User: What is the target?

Reply: It is a YXWGXW repeat-containing protein from Bryobacterales, or possibly one domain of it.

User: Here is the target sequence: MKRFLALGIFALTLATGVAEARGGGRAMYGPPPPPYERMMRAPSPRHVWVPGHYRWTGNRYRWVRGRWMKPPRGYMRYDPGYWAPAPRRGGYMYFEGRWR

Here is the starting 87-residue minibinder: GLDEVAELIIEIVKDIARRHGVDPEEVERKLRRLDVDEQVNVLQDAVDEYGGDPEHLRKLERLHRRTTDPDAKIILENLIDVFKFNQ

This is the structural model for those sequences.
Amino acid sequence: MKRFLALGIFALTLATGVAEARGGGRAMYGPPPPPYERMMRAPSPRHVWVPGHYRWTGNRYRWVRGRWMKPPRGYMRYDPGYWAPAPRRGGYMYFEGRWR
Amino acid sequence: GLDEVAELIIEIVKDIARRHGVDPEEVERKLRRLDVDEQVNVLQDAVDEYGGDPEHLRKLERLHRRTTDPDAKIILENLIDVFKFNQ
């Protein structure tokens, strides 16, 4: 029997290169409060901490761990993303973080 | 050094991909285009999603013990922490 298996966020990201794309149903409620997250040791002084965030799997929120990243050339800071009510559509949508 | 860390990350992620029906050769090709920081993030995401295999943890611990590069040691310590959290 071959049933369609829902791909995890990791496998979908690697297969398509699009995180959080084309999930199941839309989030109709907001995420829970963020868990406390210990910031890991920076690998070098050039790294910037990118805090964790929730991702919608199609049927639940899943915490995505924070990570150290080097900014793209010309950037120095990261503004975290956030979940908010979708304007005019109902439900919730994620507003992506941005480098600046 | 960092090259050994990258090679071990690639091997672990390929094993995880194989177990979950993702083409390991495609995964390797994508990983080799990434720097080690991005490769670390991919592995951390995979472990958070699928769990930390003790065999992979042991490989990371062995490399950590013999690595002298301080940047590589920090990366390995962070990965080991992620695996232990996901036991």

What is the site like?

Reply: The target offers basic residues, including Arg41, Arg65, Arg67 and Lys70, and hydrophobic ones, including Phe10, Met40 and Pro43. The binder meets them mainly with helices 3 and 5. All structures and binding changes here are computed, with no measurement to confirm them.

User: I'll name mutations on the binder and their contacts on the target, calling the best design so far the reference. In Leu34Met/Ala46Leu/Phe85Glu, loop residue Leu34 and helix 3's Ala46 start without stable contacts, while helix 5's Phe85 grazes Arg65. How does this mutant bind?

Reply: It is predicted to bind far more tightly, and becomes the reference. In a shifted pose, Met34 meets Leu14, Leu46 rests on Phe10, and Glu85 forms a salt bridge with Arg65. Binder Ile16, Ala17 and Val22 also gather around Phe10. Hydrophobic burial and charge pairing probably help, though no single mutation can take the credit.

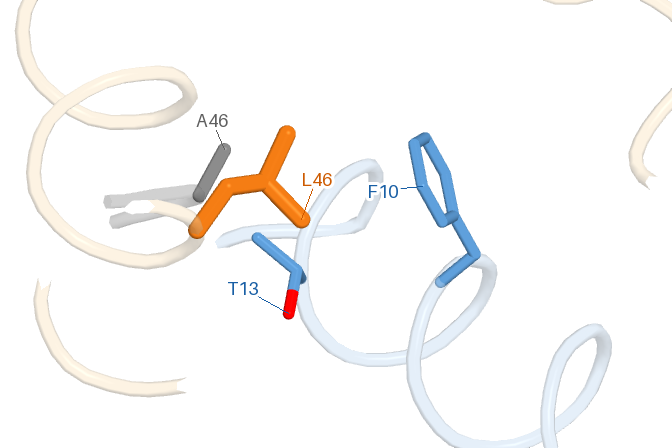
Ala46Leu near target Phe10 and Thr13, with the old side chain gray, the new one orange and target residues blue. Dashes in these pictures mark polar contacts in a single prediction; only those that persist from model to model count as bonds in the text.

User: On helix 3, Asp37 hydrogen-bonds to His47, Asn41 lies against Arg67, and Glu49 touches Ile9 and pairs with Arg62. Is Asp37Asn/Asn41Asp/Glu49Lys likely to be stickier?

Reply: No, it is expected to be far less sticky. No reliable pose emerges, but lysine may repel the arginine that glutamate attracts.

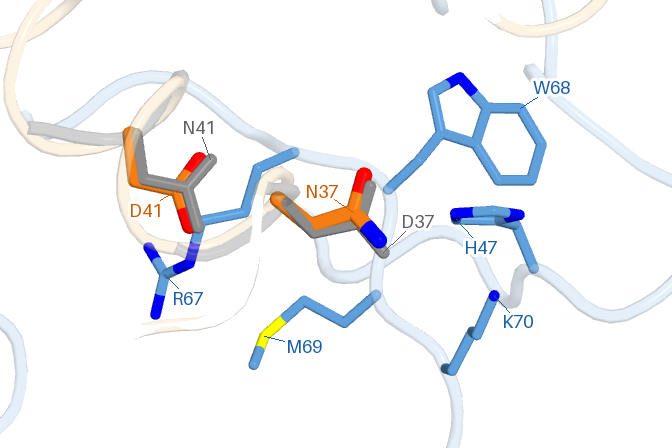
Asp37Asn/Asn41Asp laid onto the earlier pose, near target His47, Arg67 and Lys70.

User: Ile74 on helix 5 contacts Arg41 and Pro43. Does the binder attach better after Ile74Val?

Reply: No, modelled attachment is about as before, so the reference stays. Valine keeps both contacts, suggesting the extra methyl group is dispensable.

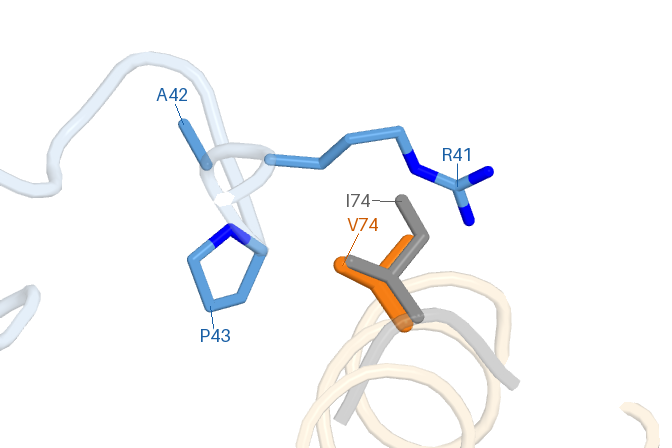
Ile74Val beside target Arg41, Ala42 and Pro43.

User: Is Asn41Leu, at the helix 3 contact with Arg67, favourable?

Reply: No, it is predicted to be strongly unfavourable. Leucine still touches Arg67, while binder Val42 loses target Leu14. A small polar group may suit this spot, though the contacts hardly explain so large a drop.

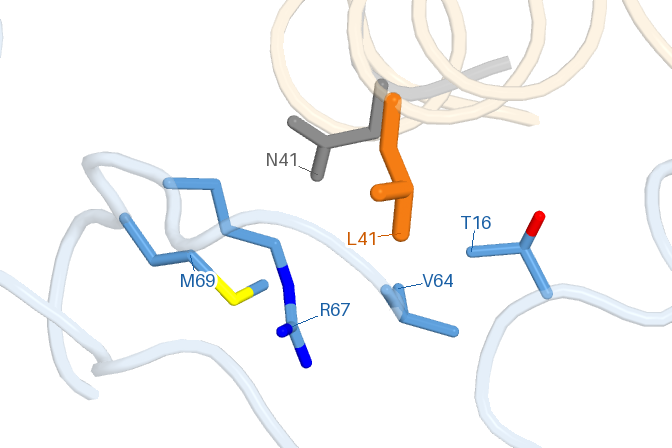
Asn41Leu near target Val64, Arg67 and Met69.

User: Asp3 on helix 1 has no lasting target contact. How does Asp3Asn compare?

Reply: It is computed to bind much as the reference does and is not kept. Asparagine finds no partner either, so this charge probably matters little.

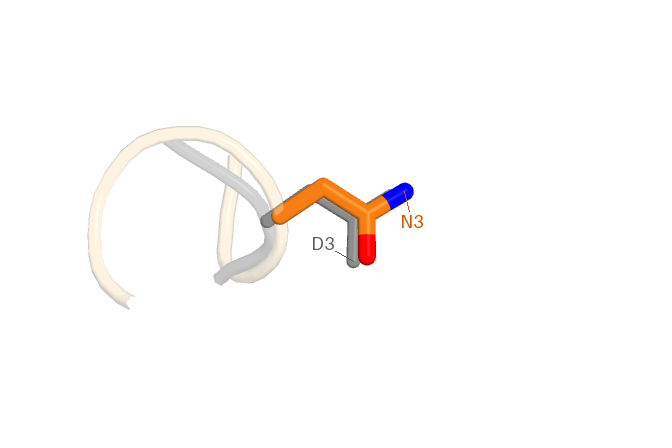
Asp3Asn, with no target residue close enough to draw.

User: Helix 3's Tyr50 skims Ala6, Ile9 and Phe10. On helix 5, Ile74 touches Arg41 and Pro43, and Asp81 pairs with Arg38. Is Tyr50Phe/Ile74Val/Asp81Gln stickier?

Reply: No, predicted binding is about unchanged, and the reference stands. Phe50 settles against Ile9, Val74 keeps both partners, and Gln81 loses the salt bridge. Either that bridge contributes little or the new packing offsets its loss.

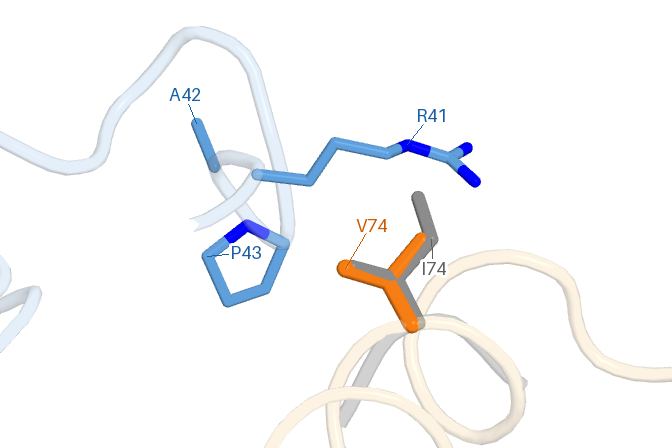
Ile74Val from this mutant, with target Arg41, Ala42 and Pro43.

User: Ile16 and Ala17 on helix 1 cover Phe10, and Asn41 meets Arg67. Does Ile16Phe/Ala17Tyr/Asn41Gln attach better?

Reply: No, it is predicted to attach less well. In a different pose, Phe16 only brushes Leu7, Tyr17 skims the stretch from Leu7 to Leu12, and Gln41 grazes Arg55 and Val64. The rings may be too bulky to fit around Phe10.

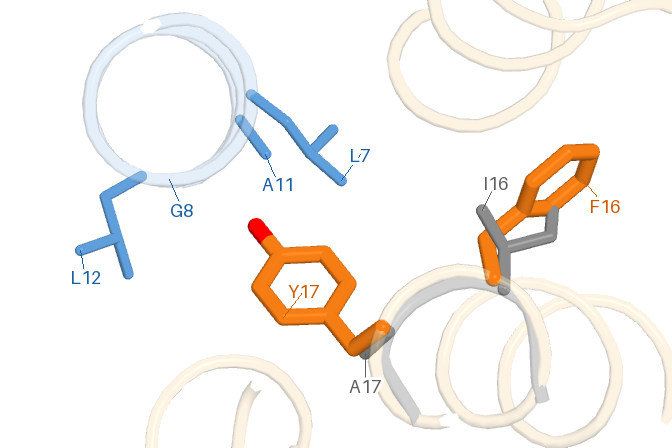
Ile16Phe/Ala17Tyr near target Leu7, Ala11 and Leu12, with the old binder laid onto the new pose.

User: Ile16 touches Phe10, Asn41 touches Arg67, and helix 5's Glu77 pairs with Arg41. Is Ile16Asn/Asn41Asp/Glu77Asp favourable?

Reply: No, it is computed to be highly unfavourable. Its placement is uncertain, but asparagine would cover Phe10 poorly, and the shorter Asp77 might struggle to reach Arg41.

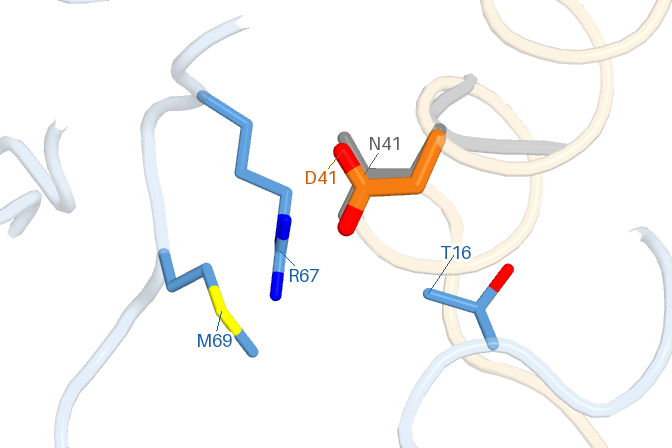
Asn41Asp laid onto the earlier pose, near target Thr16, Arg67 and Met69.

User: Val82 on helix 5 rests against Arg65. How does Val82Tyr bind?

Reply: Far more weakly than the reference, by prediction. There is no dependable pose to inspect, but a large ring plausibly disrupts the fit that compact valine allows.

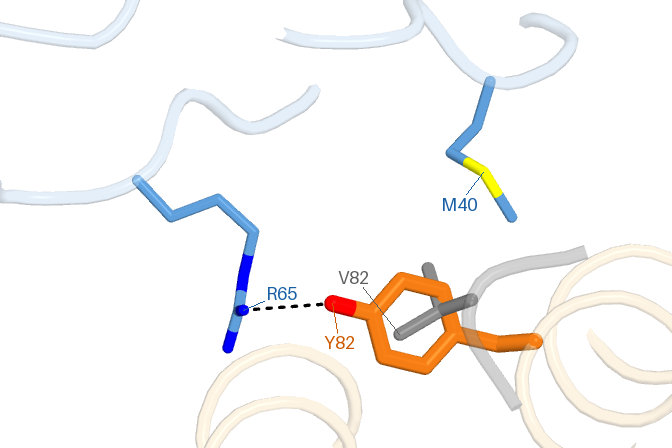
Val82Tyr near target Met40 and Arg65.

User: Asn78 on helix 5 touches Met40 and hydrogen-bonds to the Arg41 backbone. Is Asn78Asp likely to be stickier?

Reply: No, it is expected to be much less sticky. Asp78 pairs with Arg38 and Arg65 instead, and the pose shifts. Binder Leu2 and Val36 reach Met40, but Asp37 trades target His47 for Arg65, and Asn41 leaves Arg67. Aspartate lacks the amide's hydrogen-bond donor, and new salt bridges apparently cannot compensate.

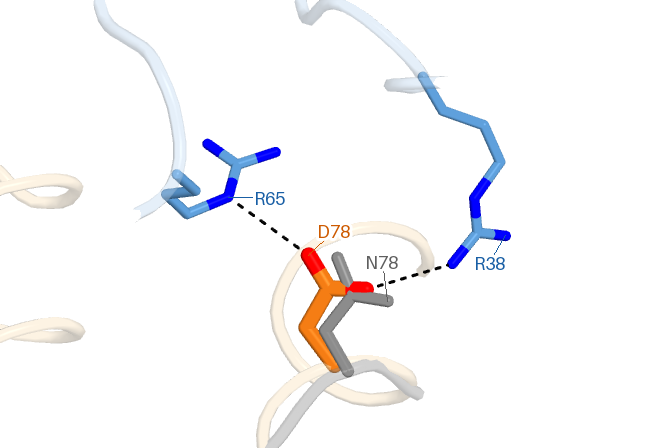
Asn78Asp near target Arg38 and Arg65, with the old binder laid onto the new pose.

User: Ala17 contacts Phe10, helix 2's Lys30 contacts Leu14, and helix 5's Asn86 brushes Arg65. Does Ala17Ile/Lys30Arg/Asn86Gly attach better?

Reply: No, modelled attachment is far poorer. The pose moves, Arg30 meets Leu7, and Ile17 and Gly86 lack stable partners. Binder Ile16, Val22 and Val27 all lose Phe10, perhaps because bulk at position 17 disturbs that cluster.

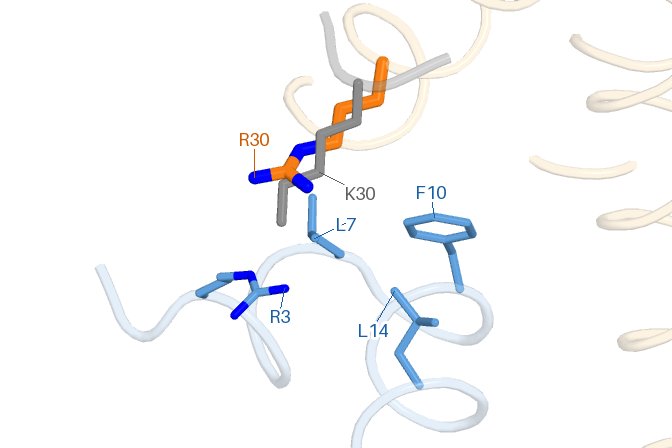
Lys30Arg near target Leu7, Phe10 and Leu14.

User: Tyr50 skims Ala6, Ile9 and Phe10, Glu77 pairs with Arg41, and Val82 touches Arg65. Is Tyr50Lys/Glu77Pro/Val82Phe favourable?

Reply: No, the prediction is very unfavourable, with no trustworthy pose. Proline may distort helix 5, Phe82 may crowd the interface, and Lys50 would bring charge to a hydrophobic patch.

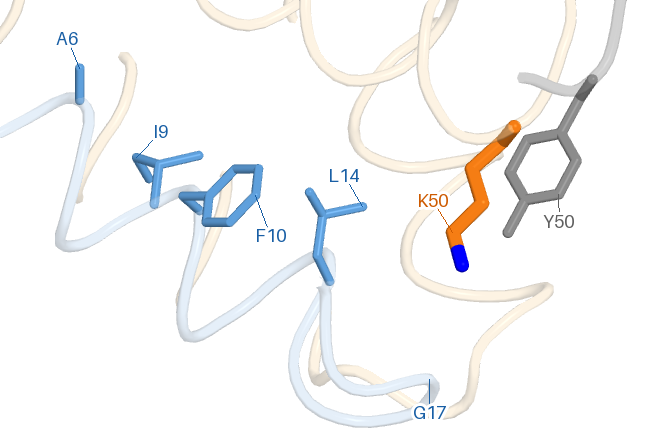
Tyr50Lys near target Ala6, Ile9 and Phe10.

User: Leu46 covers Phe10, Glu49 meets Ile9 and Arg62, and Asn86 grazes Arg65. How does Leu46Phe/Glu49Leu/Asn86Tyr compare?

Reply: It is predicted to bind more weakly than the reference. The binder slides, putting Phe46 on Leu14 and Ala15, and Leu49 on Ala15, while Tyr86 still only grazes Arg65. Binder Ile16, Ala17 and Val22 leave Phe10. Uncovering that ring and losing the Arg62 salt bridge probably outweigh the new packing.

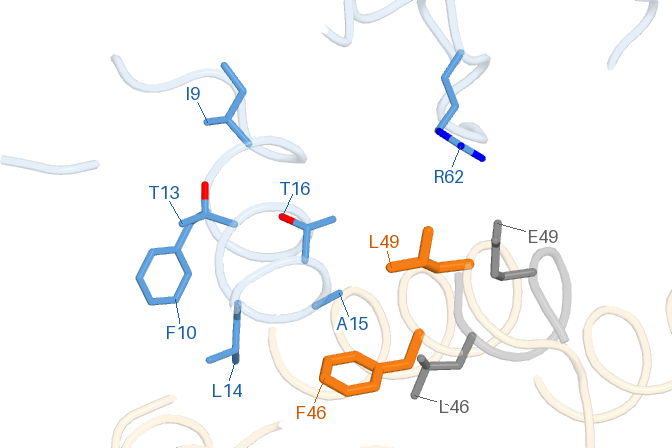
Leu46Phe/Glu49Leu near target Phe10, Leu14, Ala15 and Arg62.

User: Ile74, Glu77 and Asn78 all engage Arg41, with Ile74 also on Pro43 and Asn78 on Met40. Is Ile74Asn/Glu77Val/Asn78His stickier?

Reply: No, it is computed to be less sticky. Asn74 hydrogen-bonds to the Arg41 backbone, Val77 loses the salt bridge, and His78 keeps only Met40. The shifted pose adds polar contacts elsewhere but separates binder Ile75 from Pro43. The original side chains seem to fit this target loop better.

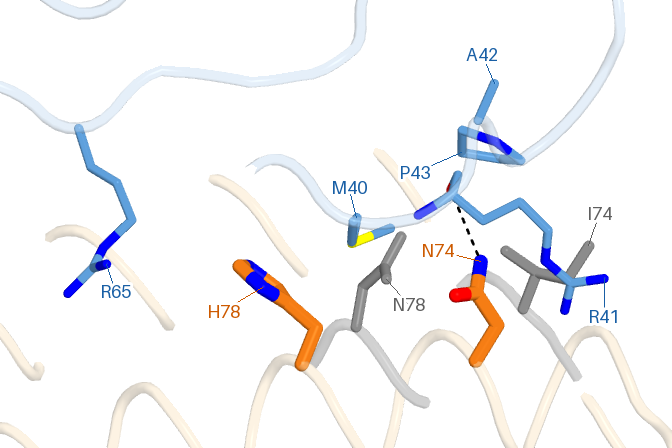
Ile74Asn/Asn78His near target Met40, Arg41 and Pro43.

User: Asp71 on helix 5 just reaches Pro43 and Ser44. Does Asp71Glu attach better?

Reply: Yes, it is predicted to attach better, and becomes the reference. Glu71 lies against Pro43, Ser44 and His47 and pairs with Lys70, while binder Asp45 gains a salt bridge to target Arg55. The extra methylene probably gives the same charge the reach it needs.

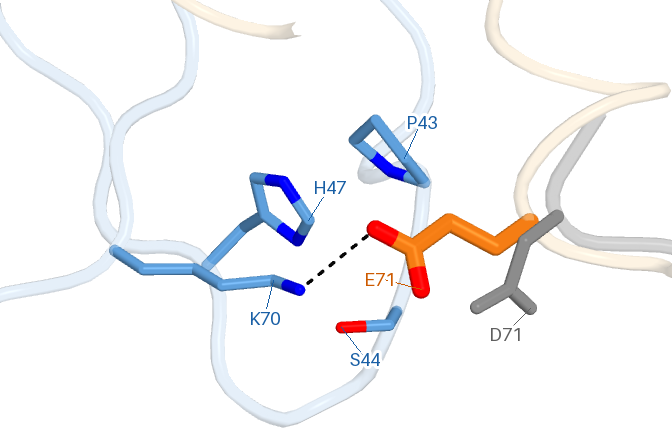
Asp71Glu with target Pro43, Ser44, His47 and Lys70.

User: Leu46 sits on Phe10, Glu49 pairs with Arg62, and Val82 contacts Arg65. Is Leu46Arg/Glu49Asp/Val82Tyr favourable?

Reply: No, it is modelled as unfavourable. Arg46 and Asp49 lack lasting contacts in the shifted pose. Binder Tyr82, Asn41 and Gln44 hydrogen-bond to Arg65, and Asp45 turns to it from Arg55 and Arg62, while Glu85 loses it. Lost packing and charge pairs probably outweigh those gains.

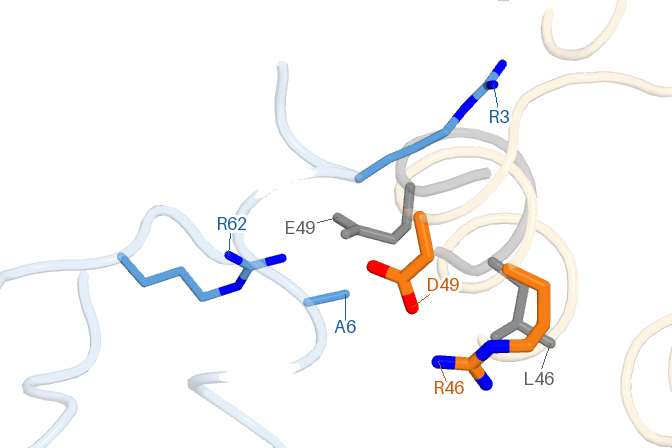
Leu46Arg/Glu49Asp near target Arg3, Ala6 and Arg62, with the old binder laid onto the new pose.

User: Which design is best overall?

Reply: Leu34Met/Ala46Leu/Asp71Glu/Phe85Glu, predicted to bind far better than the start. Its sequence is: GLDEVAELIIEIVKDIARRHGVDPEEVERKLRRMDVDEQVNVLQDLVDEYGGDPEHLRKLERLHRRTTDPEAKIILENLIDVFKENQ

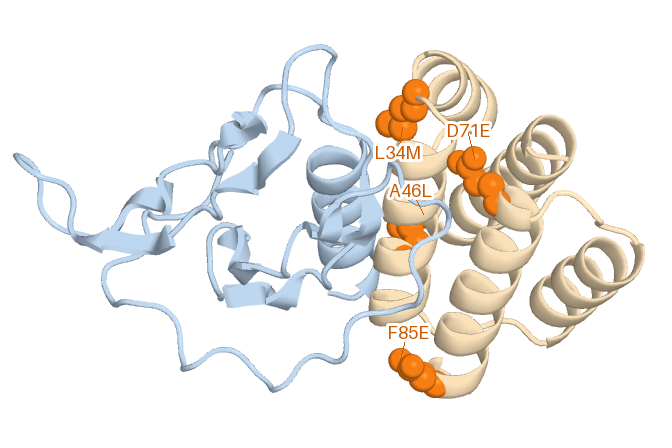
The final complex, with the target pale blue, the binder pale orange and side chains that differ from the start as orange spheres.

User: What does this target want from a binder?

Reply: The predictions favor modest hydrophobic side chains around target Phe10, supplied by Ile16, Ala17, Val22 and Leu46. They also favor acids that reach the target's basic residues: Asp45 to Arg55 and Arg62, Glu49 to Arg62, Asp48 and Glu85 to Arg65, Glu71 to Lys70, and Glu77 to Arg41. Keep asparagine at binder positions 41 and 78, compact valine at 82, and aliphatic residues at 74 and 75 against target Pro43.

Single mutants argue against Leu41, Asp78 and Tyr82, so even this basic target does not welcome an acid everywhere. Combined mutants suggest, less firmly, avoiding extra bulk or polarity around Phe10, shorter acids at 49 and 77, and proline within helix 5.